The site on this Enterococcus HAD hydrolase (family IA) poses a mixed chemical problem. Leucine, isoleucine, proline and alanine lie among charged side chains and exposed backbone, so a binder has to cover nonpolar surface while leaving the polar groups with partners or water.

Target: MKCAIFDMDGTLINSEKKYFACWQNLMQHEGYDLTTDFYRTVLGSPINEIKPLFLKEYGSAFPFDALLEQVLQVRENYVNNAHFELNCGTAEFLQACRQAEITCGLATSSSQTEAQLILEALDIWDYFDFTAFGSEVLKGKPDPEIFHLAAARSGHPKSDIIVFEDSTNGVLSASAAGLKVYHLNDFIPIAEEIEILPLASYQDFTEIMTACQNHPALLTTI

Starting binder: RRRRFRFDDDELEEYLIKLLKIFKKYFGKDRARRYLESYREYLRRNGYFSDDEYYYFRRLLGYL

All structures and outcomes here were computed, and none was measured in an experiment.

The binder had 64 residues, so every residue numbered above 100 below is the target's. In the starting model, its N-terminal loop formed backbone hydrogen bonds with L199 and S201, helix 1 covered the region around L172 and I196, and helix 2 reached from D143 to K180. Each variant was compared with the baseline, the best design up to that point.

## Variant 1: S38T

Modeling suggested that, upon S38T in helix 2, the binder gained affinity. Serine had only grazed the target's A176, A177 and G178, whereas threonine rested against A177, probably helped by its extra methyl group. Elsewhere, binder Y26 reached T168 and R45 hydrogen-bonded to the G178 backbone, although F23 left S175 and L197. T38 was carried forward.

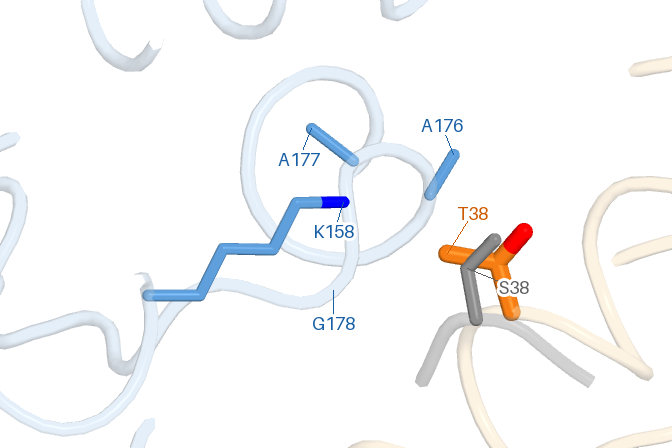
S38T beside target K158, A176, A177 and G178, with the old side chain gray, the new one orange and target residues blue. Here and below, any dashes link polar atoms that lie close in one sampled model; the text follows the consensus of the predictions, so the two can differ.

## Variant 2: R2E, Y39R

When it came to R2E with Y39R, predicted binding got worse. Loop residue R2 had little contact to lose, but Y39 in helix 2 had leaned on the target's S175 and L197, which arginine only brushed. Putting a charge beside leucine seemed the likelier problem, though neither replacement was tested alone. Both were dropped.

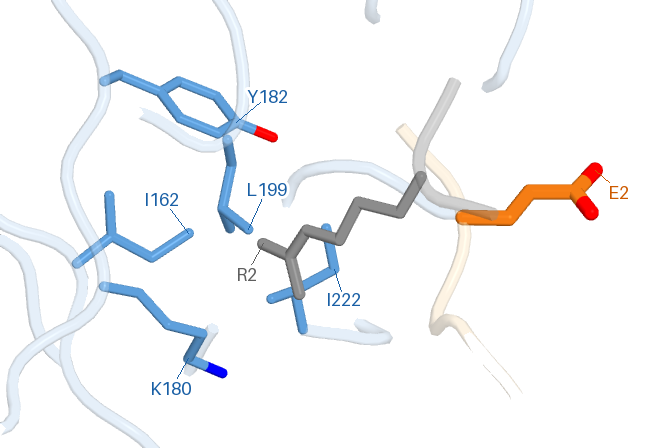
R2E with target I162, K180, Y182, L199 and I222.

## Variant 3: R31E, Y35K

The R31E/Y35K variant was predicted to bind far worse. In helix 2, R31 had formed a salt bridge with the target's D143, while glutamate, which shares the aspartate's charge, found no stable partner. K35 kept the tyrosine's contact with A176 but lost P144 and the hydrogen bond to D143. The baseline stood.

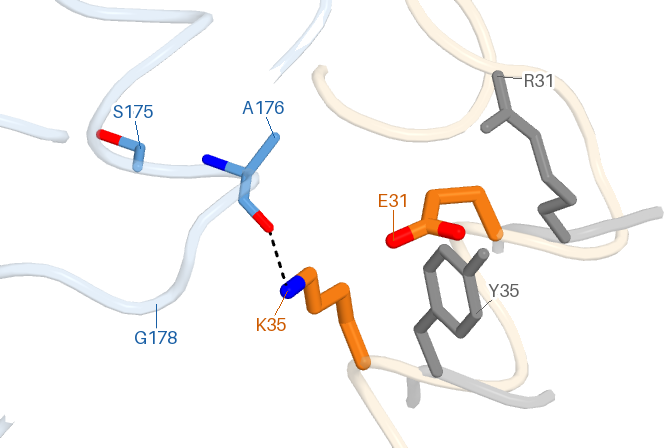
Y35K and R31E near target S175, A176 and G178, with the old binder laid onto the new pose.

## Variant 4: L19T, R45D, Y48F

Modeling indicated that L19T, R45D and Y48F together raised affinity. T19 in helix 1 loosened its contact with the target's I196, D45 in helix 2 gave up the bond to G178, and loop residue F48 stayed against L199.

Those changes did not explain the gain, which may have come from helix 1 settling differently: Y15 hydrogen-bonded to the I196 backbone, I22 reached L197, and F23 recovered S175. All three replacements entered the baseline.

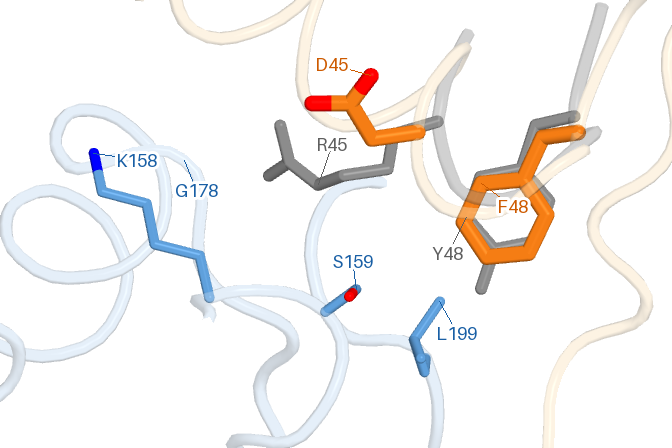
R45D and Y48F with target K158, S159, G178 and L199.

## Variant 5: Y39F, F49I

With Y39F and F49I, computed binding got better. F39 covered the target's S175 and L197 as tyrosine had, suggesting that the ring was sufficient, while loop position 49 made no lasting contact before or after. Binder F23, K25 and T38 gained packing against L197, E193 and A177, respectively, and Y15 lost its backbone bond. Both replacements were kept, with the credit unresolved.

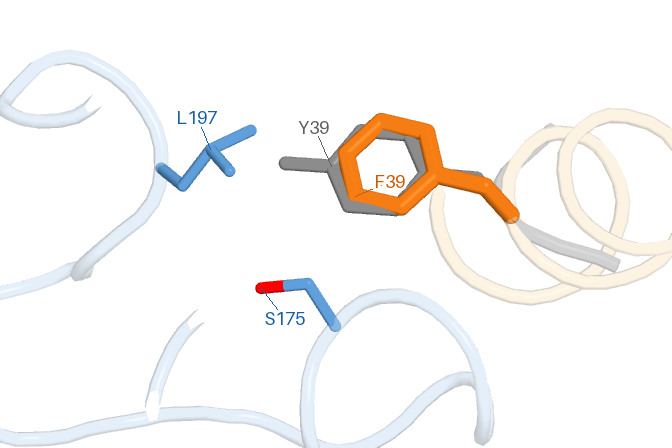
Y39F beside target S175 and L197.

## Variant 6: R1D, F27G

The R1D/F27G variant was expected to bind far worse and was discarded. It could not be placed reliably, so only the old contacts offered clues. R1 had paired with the target's S201 through its backbone, and F27 in helix 1 had covered P142, L172 and A176. Glycine removes that nonpolar cover and tends to destabilize helices, making it a plausible cause.

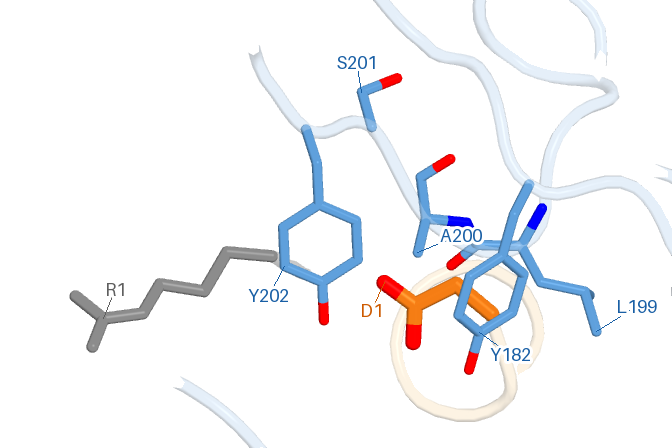
R1D near target Y182, L199, A200, S201 and Y202, with the variant laid onto the earlier design's pose.

## Variant 7: R1H, T19A, Y35S

Modeling suggested a large loss of affinity upon R1H, T19A and Y35S. The binder shifted, and H1 lacked the backbone bond to the target's S201. Position 19 remained marginal. The short S35 touched A176 and hydrogen-bonded to its backbone but no longer reached D143 or P144, while binder Y26 lost T168 and I194. No single replacement could be blamed, and none was kept.

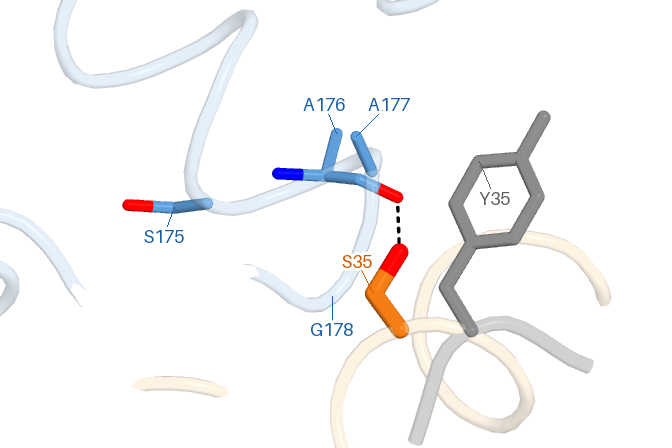
Y35S near target S175, A176, A177 and G178, with the old binder laid onto the new pose.

## Variant 8: Y35N

As for Y35N alone, predicted binding stayed about where it was. Asparagine still lay against the target's P144 and A176 but made no hydrogen bond to D143, so neither that bond nor the aromatic ring appeared essential. The baseline retained Y35.

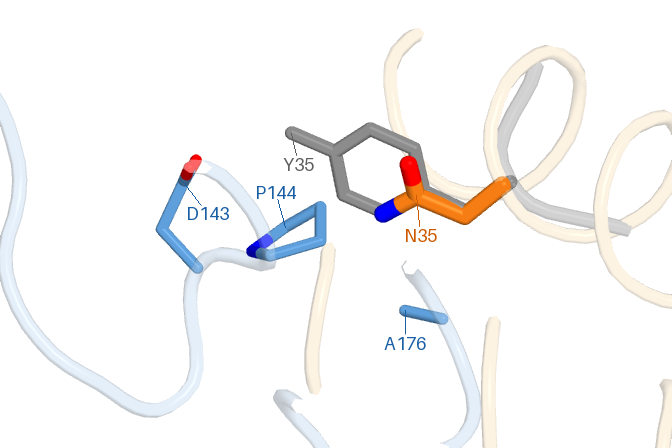
Y35N with target D143, P144 and A176.

## Variant 9: R31Y, F48P

The R31Y/F48P variant bound far worse, according to the prediction. Y31 traded the salt bridge with the target's D143 for contact with A176 and a hydrogen bond to its backbone, while P48 let go of L199. The binder moved and lost its N-terminal backbone pairing, which the new contacts apparently could not offset. Neither replacement was kept.

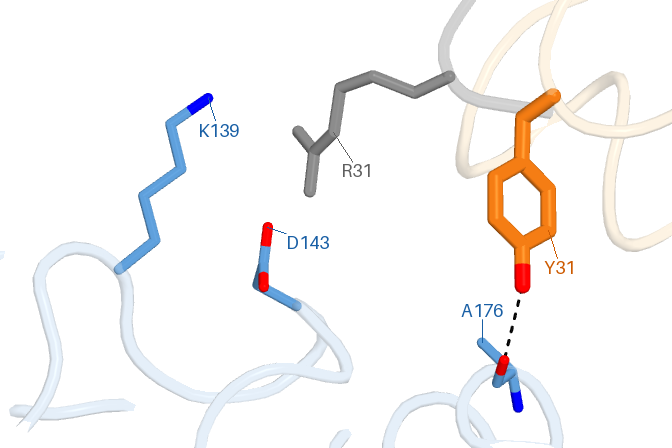
R31Y with target K139, D143 and A176.

## Variant 10: Y26F, D45K

Upon Y26F and D45K, modeled affinity fell sharply. Without its hydroxyl, residue 26 in helix 1 still touched the target's L172, E193 and I194 but lost T168 and the hydrogen bond to E193. Binder F23 also left L197, and Y35 lost its bond to D143. Position 45 gave up only a faint contact with S159, so the hydroxyl was the stronger suspect, although the charge reversal could have contributed. The baseline was unchanged.

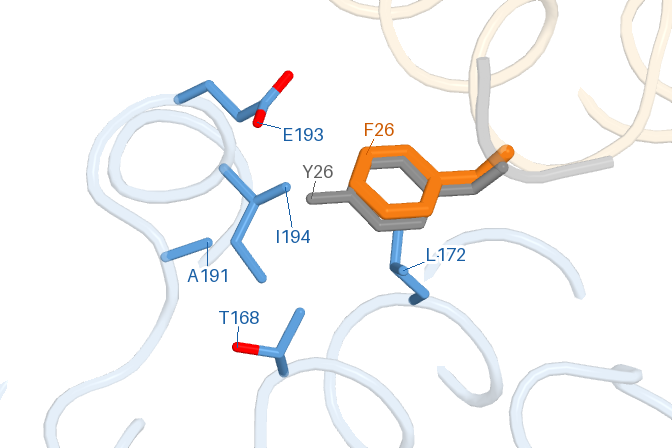
Y26F among target T168, L172, A191, E193 and I194.

## Variant 11: R31K, Y35N

When it came to R31K with Y35N, computed binding held roughly steady. Lysine preserved the salt bridge to the target's D143 and, like arginine, sat near the similarly charged K139. N35 touched only A176. Either positive side chain therefore seemed workable at position 31, but the baseline kept R31 and Y35.

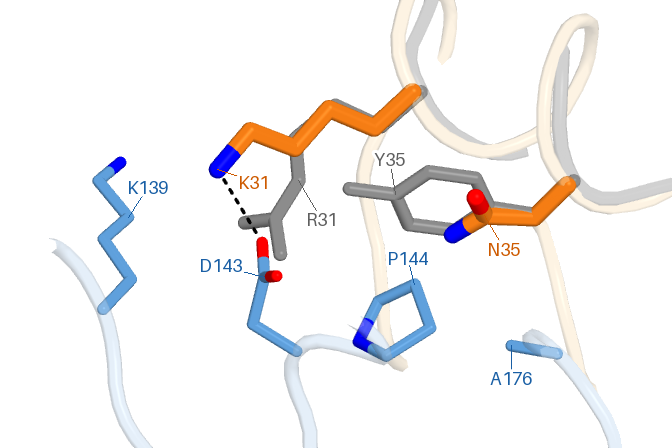
Y35N and R31K with target K139, D143, P144 and A176.

## Variant 12: R4D

The R4D variant was predicted to bind about equally well. Neither residue at this loop position made a persistent target contact, which probably explained why reversing the charge mattered so little. R4 stayed.

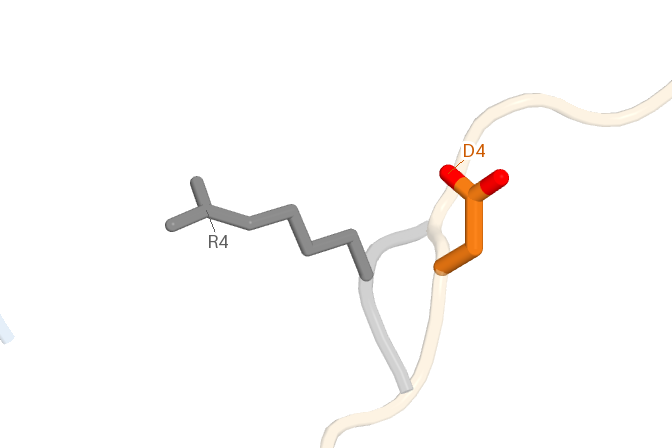
R4D, with no target residue close enough to be drawn.

## Variant 13: F39R, D45G, F48L

Modeling suggested that F39R, D45G and F48L cost the binder much of its affinity. R39 only skimmed the target's S175, L179 and L197, L48 did not hold L199, and G45 made no stable contact. Binder F23, Y26 and Y35 lost interactions too. Removing aromatic cover from the target's leucines was a reasonable explanation, perhaps compounded by glycine in helix 2. The variant was rejected.

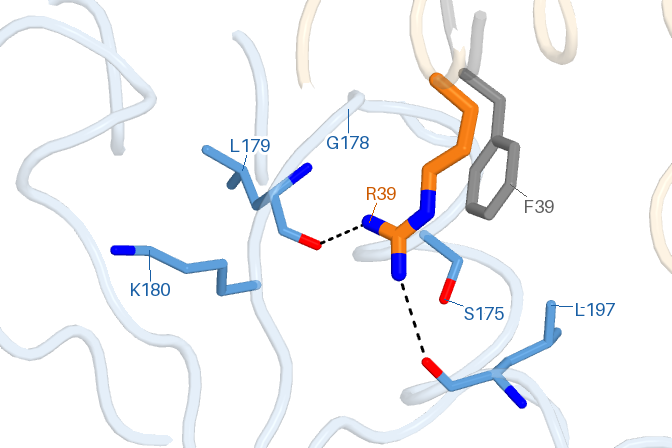
F39R with target S175, G178, L179, K180 and L197.

## Variant 14: R31M

With R31M alone, predicted binding got far worse. Methionine lay against the target's P144 but could not form the salt bridge to D143. The binder shifted, with R1 and R3 losing their backbone pairing and R6 engaging I196, P198 and L199 instead. Since methionine is also long and flexible, and lysine had been tolerated, the missing positive charge was the likely cause. R31 was retained.

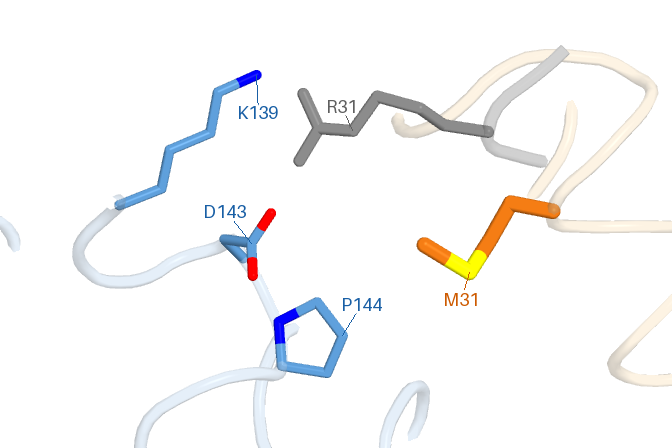
R31M beside target K139, D143 and P144.

## Variant 15: F23Y, R31M

The F23Y/R31M variant was expected to bind far worse. Y23 in helix 1 added hydrogen bonds to the target's S175 and A176 but left L197. Again the salt bridge disappeared, the pose moved and the N-terminal pairing broke. R31M had caused a large predicted loss by itself, so F23Y could only be said not to rescue it. Both were dropped.

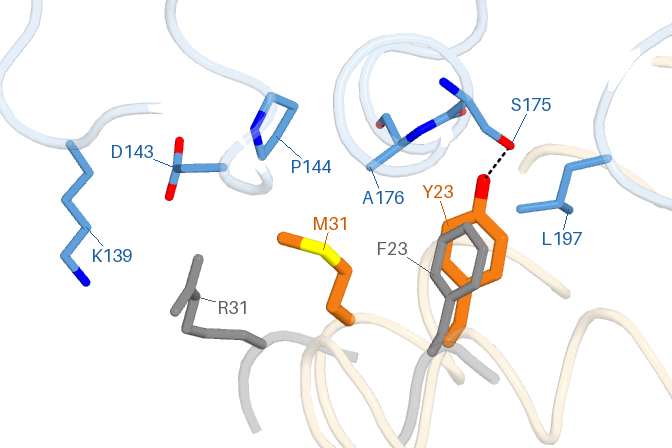
F23Y and R31M with target K139, D143, P144, S175, A176 and L197.

## Variant 16: Y26F, T38V, N46L

Modeling pointed to a large drop in affinity upon Y26F, T38V and N46L. F26 again lost the target's T168 and the hydrogen bond to E193. In helix 2, V38 only grazed A177, and L46 kept K180 while exchanging S159 for L199. The accompanying losses at binder F23 and Y35 echoed variant 10 and cast further suspicion on Y26F, though each replacement removed a polar group. None was adopted.

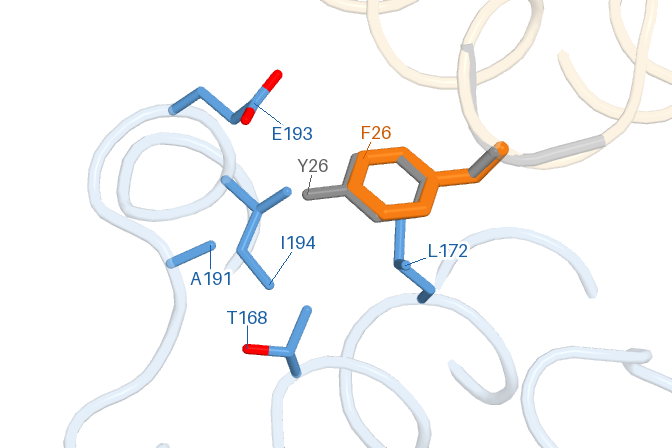
Y26F with target T168, L172, A191, E193 and I194.

## The resulting design

The best design was variant 5, which carried L19T, S38T, Y39F, R45D, Y48F and F49I. It was predicted to bind far better than the start, with a confidently modeled interface.

Final binder: RRRRFRFDDDELEEYLIKTLKIFKKYFGKDRARRYLETFREYLRDNGFISDDEYYYFRRLLGYL

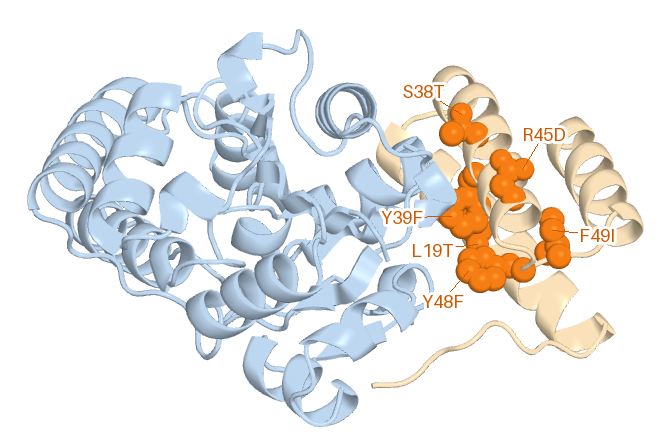
The final complex, with the target pale blue, the binder pale orange and side chains that differ from the start as orange spheres.

For this target, the predictions most clearly favored a positive residue, arginine or lysine, at binder position 31 opposite D143. Evidence from combined replacements also favored tyrosine at 26 to hydrogen-bond with E193, threonine at 38 against A177, and phenylalanine at 27, 39 and 48 over the target's L172, L197 and L199. The best model also had I22 and F23 against nonpolar surface and its N-terminal backbone paired with L199 and S201.

Position 4 tolerated a charge reversal, and position 35 accepted asparagine. The predictions disfavored designs with a neutral or acidic residue at 31, arginine at 39, no hydroxyl at 26, or no aromatic ring at 27 or 48.